Engineer: How does a binder cover a surface of strands where greasy side chains lie among charged ones, without burying polar groups unpaired? That is the problem on ATP synthase F1 subunit epsilon from Chloroflexota.

The target sequence is: MMADLPERMVLEVVTPEGVVLREKARELLVEASDGWIGILPGHAPLIARLKGGVLEYEGDDGRRHVTIGEGTLKVRPEKVTVLTRTAILR

The starting nanobody is: EVQLQASGGGLVQPGGSLRLSCAASGITSSFYLMSWYRQAPGKQREVVATILSSGYLTYQDSVEGRFTISRDMAKNTVYLQMNSLKPEDTAVYFCNAIVFRGILERYWGQGTQVTVSS

Folding the sequences together gives this model.
């Protein structure tokens, strides 16, 4: 028995202020502490450190960018969570 | 087969300039991003500059204003123009690409040495 991979994943960006971004995304590029990581829906679980950088995602309205600070990236097959001190939506 | 070839390193005095090139071959589709990384002796490798397939550019804070990443789509080549070089820019520089080939795949070029000394 085989399930289809999701076409979209939920992207959440969370700061101490709360959830500052919740979007459906087809693709995510994020600058982690030791380099860039590319994420597609269905990606295996992954945890990475963030030391500040850029996140680019492809959503329904095109490509968008977020400047993020230090924190943690948590990846699951249908959801990506960015826990960060700061986020600037571009 | 995707191959990245980096070149253009050398020895320069502080305040000098160098231009690094990273030529890609074997790519039949657009790359998602290309980056320059550097690694100084005894240090971890770090991202210096990146150009995303969208054209979006990012730079490490310590090089912004001094380094410029650009690309020539016809030649499948990415450049790093490094101006106002400082001794702390001394490192081996590597190019890296993330390419979509059914999945996202990462490729590394050979390093090119940049040495900035008085």
């Amino acid at each position: 028995m085989m399930a289809d991979l999701p076409e979209r994943m939920v992207l959440e960006v969370v700061t101490p202020e709360g959830v500052v971004l919740r979007e459906k995304a087809r693709e995510l590029l994020v600058e982690a502490s030791d380099g860039w990581i590319g994420i597609l829906p269905g990606h295996a679980p992954l945890i990475a450190r963030l030391k500040g950088g850029v996140l680019e995602y492809e959503g329904d309205d095109g490509r968008r960018h977020v400047t993020i600070g230090e924190g943690t990236l948590k990846v699951r097959p249908e959801k990506v969570t960015v826990l960060t001190r700061t986020a600037i939506l571009r | 087969e995707v191959q990245l070839q980096a070149s253009g390193g050398g020895l320069v005095q502080p305040g000098g300039s160098l231009r690094l090139s990273c030529a890609a071959s074997g790519i039949t589709s657009s790359f998602y991003l290309m980056s320059w990384y550097r690694q100084a002796p005894g240090k971890q490798r770090e991202v210096v500059a990146t150009i995303l397939s969208s054209g979006y550019l990012t730079y490490q804070d310590s090089v912004e204003g001094r380094f410029t990443i650009s690309r020539d789509m016809a030649k499948n080549t990415v450049y790093l123009q490094m101006n106002s070089l400082k001794p702390e820019d001394t490192a081996v520089y590597f190019c890296n690409a993330i390419v979509f080939r059914g999945i996202l795949e990462r490729y590394w070029g050979q390093g090119t040495q940049v040495t900035v000394s008085s």

Analyst: Every structure and outcome here is a computed prediction, plausible but untested. Numbering runs sequentially along each chain, without an antibody scheme.

Engineer: Can Y32W, in CDR1, be regarded as beneficial for engaging the target?

Analyst: No, it is predicted to be highly detrimental. The binder's Tyr32 hydrogen-bonds to target Glu27 and rests against Glu27 and Leu29. The mutant has no reliable placement, perhaps because tryptophan is bulkier and lacks the hydroxyl.

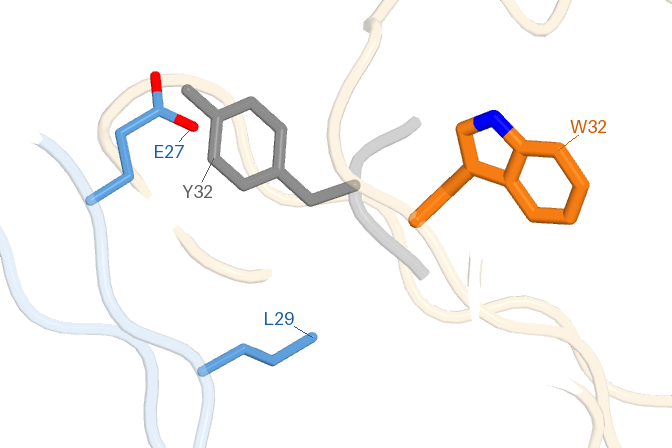
Y32W beside target Glu27 and Leu29, with the old side chain gray, the new one orange and target residues blue. Only one of the repeated predictions is pictured each time, with dashes for its possible hydrogen bonds; some don't hold up in repeat predictions, and the text doesn't count them.

Engineer: How does L52Q, in CDR2, stack up against the running best?

Analyst: Far behind in predicted binding. The binder's Leu52 lies against target Trp36 and Glu56, and glutamine yields no trustworthy pose. An amide probably makes a poor substitute for hydrocarbon beside the indole ring.

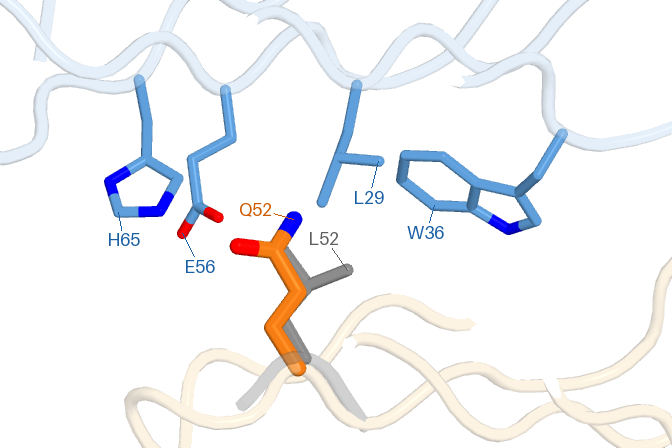
L52Q overlaid on the earlier pose, with target Leu29, Trp36, Glu56 and His65.

Engineer: Could Y56R, also in CDR2, give a tighter hold?

Analyst: No, a much looser one is expected. The binder's Tyr56 covers target Val54 and His65, whereas the arginine mutant finds no dependable fit. A flexible, charged chain may be unable to replace that flat ring.

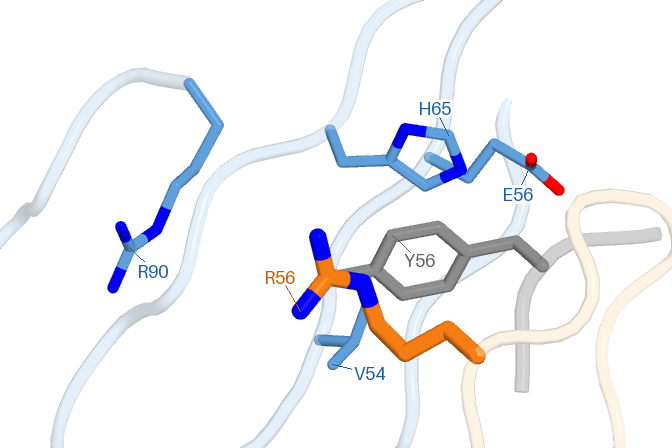
Y56R near target Val54, Glu56, His65 and Arg90.

Engineer: Does T58V+R106Y outperform the running best?

Analyst: Yes, it is predicted to, and it becomes the running best. In CDR2, Thr58 touches target Val54, while the fully nonpolar Val58 also reaches Trp36. In CDR3, Arg106 hydrogen-bonds to the backbone of target Trp36, while Tyr106 bonds to that of Gly38. This pair alone cannot show which substitution matters.

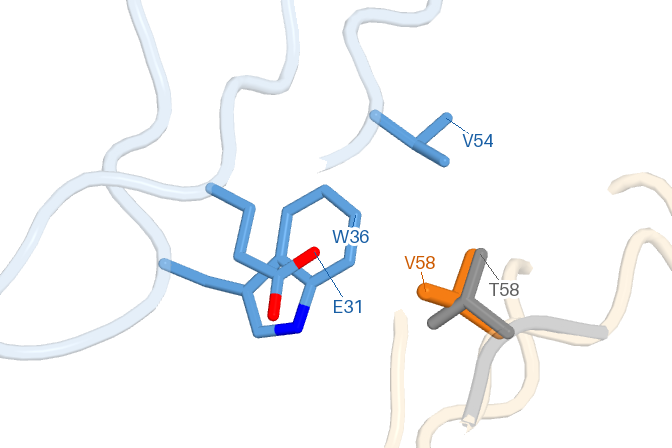
T58V with target Glu31, Trp36 and Val54.

Engineer: What's the binding outcome of L33I, in CDR1?

Analyst: A large predicted reduction. Isoleucine meets target Leu29 and Trp36 as leucine does, but the pose moves. The binder's Phe31 and Leu52 gain contacts, while framework Tyr37 loses target Gly35 and its hydrogen bond to the Trp36 backbone, and framework Val47 leaves Trp36. Branching nearer the backbone may force that shift.

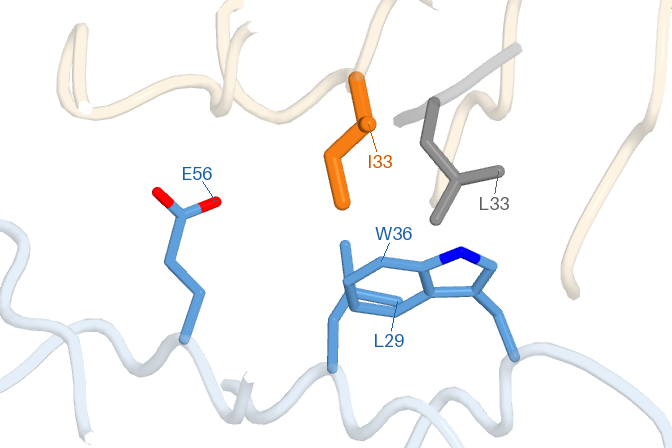
L33I with target Leu29, Trp36 and Glu56.

Engineer: Can Y56W be considered beneficial?

Analyst: No, it is computed to be detrimental. The binder's new tryptophan keeps target His65 but trades Val54 for Arg90. The larger ring seems to fit less well than tyrosine.

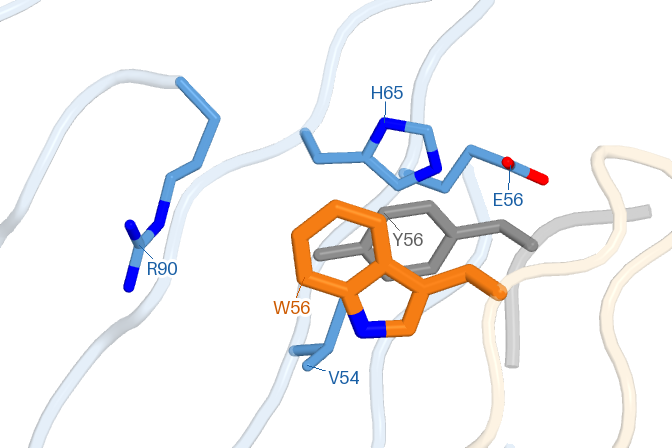
Y56W among target Val54, Glu56, His65 and Arg90.

Engineer: How does I98N+Y106R, both in CDR3, compare with the running best?

Analyst: It falls far behind in the predictions. The binder's Ile98 leans on target Trp36 and Tyr106 bonds to the Gly38 backbone, but the double mutant has no credible pose. The starting design accommodates Arg106, so I suspect the polar Asn98, though it is not isolated.

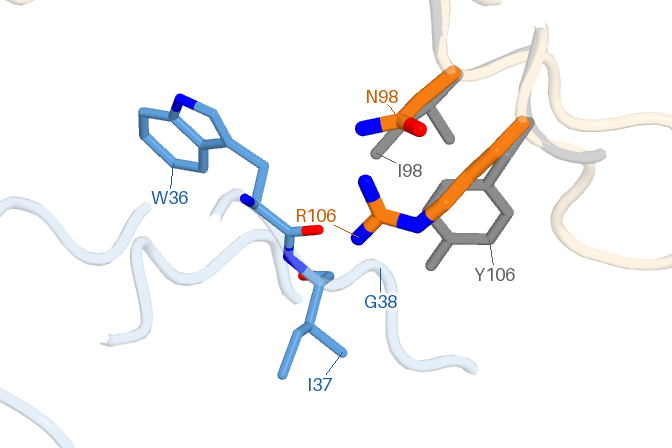
I98N+Y106R overlaid on the earlier pose, with target Trp36, Ile37 and Gly38.

Engineer: Could Y106E tighten the hold?

Analyst: No, the modelled hold is far looser, with no convincing placement. Tyrosine bonds to the backbone of target Gly38, and arginine to that of Trp36. Glutamate is shorter than either and cannot donate a hydrogen bond when charged, which may explain the loss.

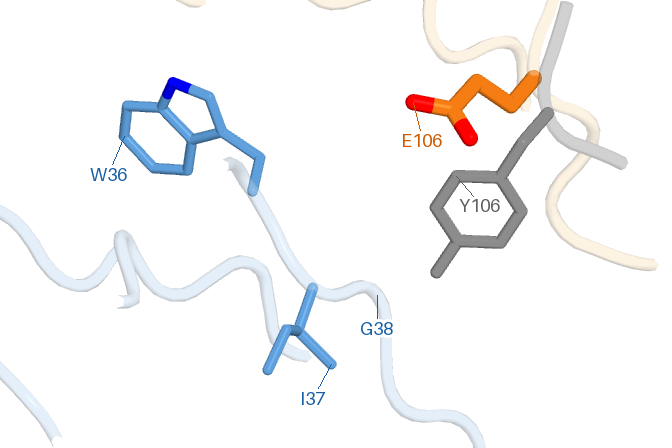
Y106E beside target Trp36, Ile37 and Gly38.

Engineer: Does S54E, in CDR2, beat the running best at binding?

Analyst: Yes, it is expected to, and it is carried forward. The binder's Ser54 hydrogen-bonds to target Glu56, whereas Glu54 lies against target Arg63. Opposite charges plausibly help, and later models show a salt bridge there.

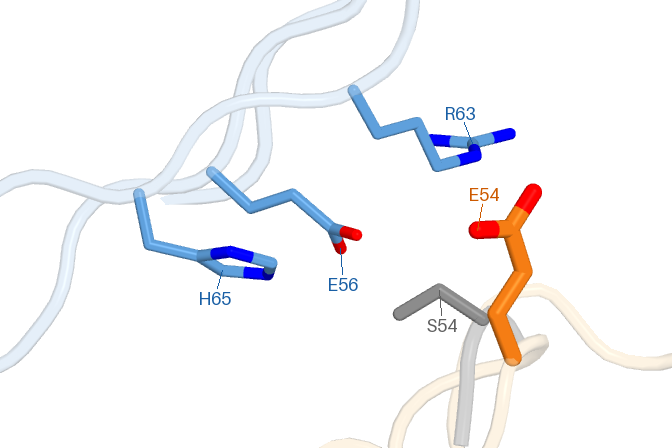
S54E near target Glu56, Arg63 and His65.

Engineer: What's the outcome of Y32K?

Analyst: A predicted improvement, giving a new running best. Lysine keeps tyrosine's packing against target Glu27 and Leu29 and replaces the hydrogen bond to Glu27 with a salt bridge. The gain comes despite the like charge of target Arg63 nearby and the binder's Leu33 losing Leu29.

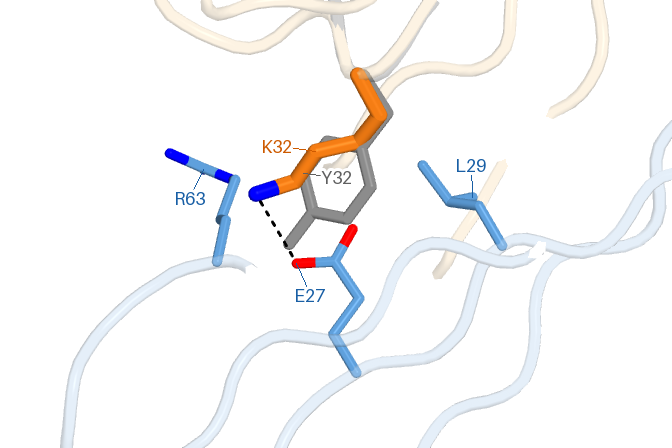
Y32K with target Glu27, Leu29 and Arg63.

Engineer: Can Y56I+I98V be regarded as beneficial?

Analyst: No, it is predicted to be severely detrimental. The binder's Ile56 retains tyrosine's contact with target His65. However, Ile98 now spans target Leu29 and Trp36, while the shorter Val98 only grazes Leu29. The binder's Leu52 also loses target Glu56. Thinner packing is a likely cause, but neither substitution can be singled out.

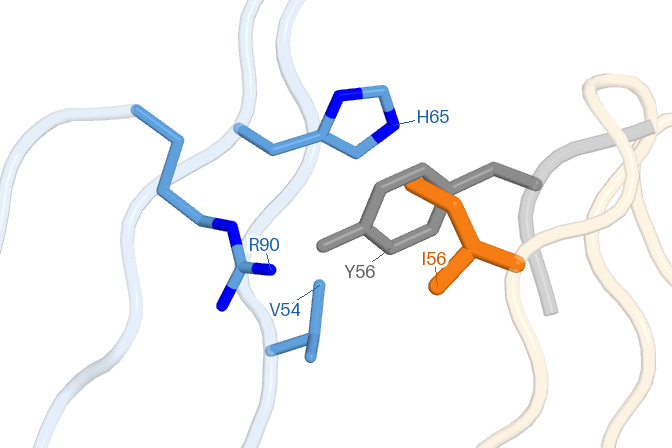
Y56I near target Val54, His65 and Arg90.

Engineer: How does the reversion V58T stack up?

Analyst: Roughly level in modelled binding, so valine stays. Threonine keeps target Val54 and loses Trp36, while the binder's Val47 picks up target Glu31. This hints that Tyr106 supplied the earlier pair's gain, although the surrounding sequence has since changed.

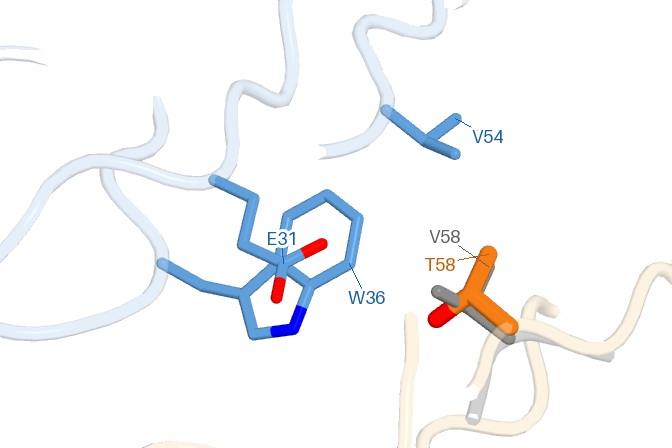
V58T with target Glu31, Trp36 and Val54.

Engineer: Could S53W, in CDR2, give a firmer hold?

Analyst: No, the expected hold stays similar, and serine remains. Serine just brushes target Arg63, and tryptophan makes no lasting contact. The binder's Glu54 loses its salt bridge to Arg63, nears the like charge of target Glu56 and hydrogen-bonds to target His65. These changes may offset one another.

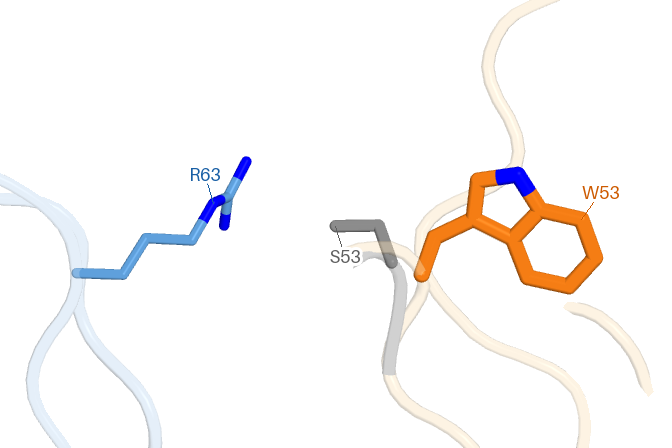
S53W beside target Arg63.

Engineer: Does K32N outperform the running best?

Analyst: No, they are predicted to perform alike, so lysine stays. Asparagine gives up the salt bridge and only skims target Glu27, Leu29 and Arg63. Meanwhile, the binder's Leu33 regains Leu29, and its Phe100 reaches Glu27 and Leu29. The salt bridge thus looks dispensable, and shedding the aromatic ring may matter more.

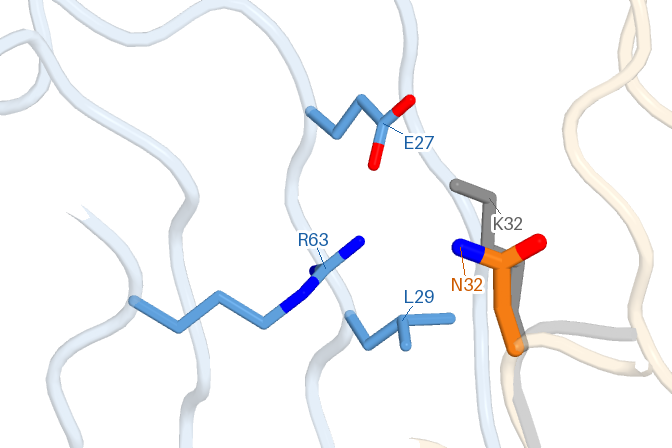
K32N with target Glu27, Leu29 and Arg63.

Engineer: What's the binding outcome of T50W, in CDR2?

Analyst: A steep computed reduction. The binder's Thr50 both nestles against target Trp36 and hydrogen-bonds to it. The mutant has no reliable pose, probably because a second indole cannot fit there.

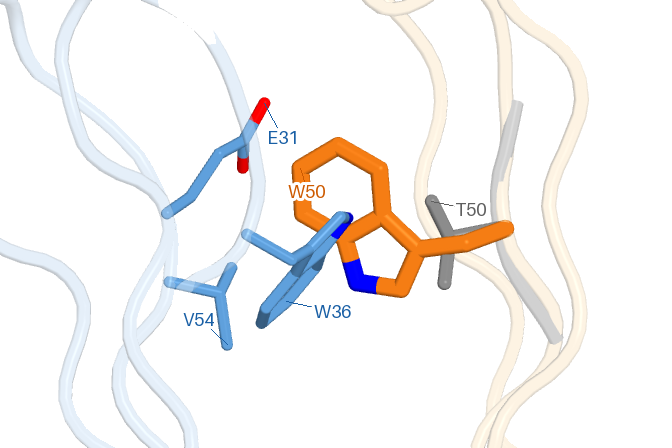
T50W overlaid on the earlier pose, with target Glu31, Trp36 and Val54.

Engineer: Can S35A+Y56K be counted as beneficial?

Analyst: No, it is predicted to be strongly detrimental, leaving no dependable placement. Alanine removes the hydroxyl that links the binder's CDR1 Ser35 to target Trp36. Lysine replaces the ring against target His65 with a positive charge, as arginine did. Either substitution could be responsible.

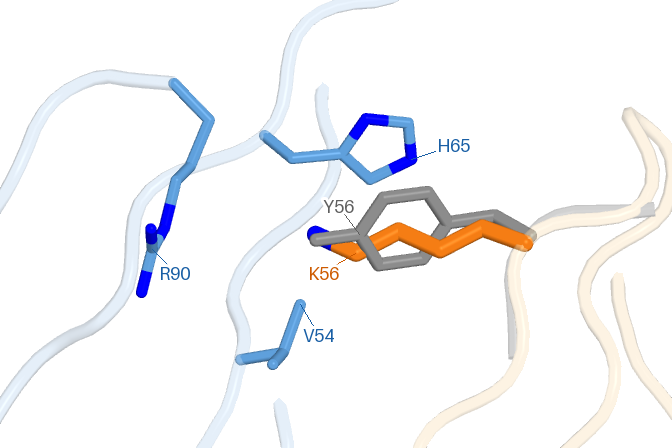
Y56K overlaid on the earlier pose, with target Val54, His65 and Arg90.

Engineer: Which design comes out best overall?

Analyst: The one carrying Y32K+S54E+T58V+R106Y. Its predicted binding is far better than the starting design's, and its interface is modelled with confidence.

Its sequence is: EVQLQASGGGLVQPGGSLRLSCAASGITSSFKLMSWYRQAPGKQREVVATILSEGYLVYQDSVEGRFTISRDMAKNTVYLQMNSLKPEDTAVYFCNAIVFRGILEYYWGQGTQVTVSS

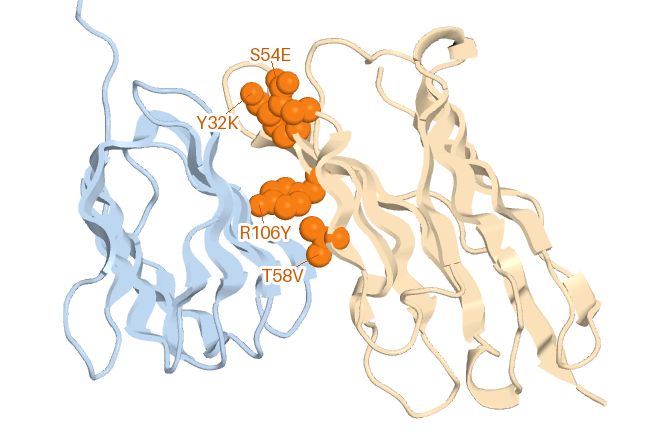
The final complex, with the target pale blue, the binder pale orange and side chains differing from the start as orange spheres.

Engineer: So what does this target want from a binder?

Analyst: The predictions favor a close fit around target Trp36. The binder's Leu33, Val47, Val58 and Ile98 supply nonpolar packing, and its small Ser35 and Thr50 supply hydrogen bonds. Its Tyr37 and Tyr106 bond to the backbone of target Trp36 and Gly38, respectively, while Phe100 and Leu104 cover target Leu40.

Further out on the binder, they favor leucine at 52, tyrosine at 56 against target His65, and glutamate at 54 near target Arg63. Position 32 does best with a non-aromatic polar residue, either lysine or asparagine. Position 58 accepts valine or threonine, and 53 tolerates bulk without benefit.

The binder substitutions they disfavor are tryptophan at 32, 50 or 56, isoleucine at 33, glutamine at 52, arginine at 56 and glutamate at 106. Making Ile98 shorter or polar, or removing the Ser35 hydroxyl, also looks risky, though those changes appear only in pairs.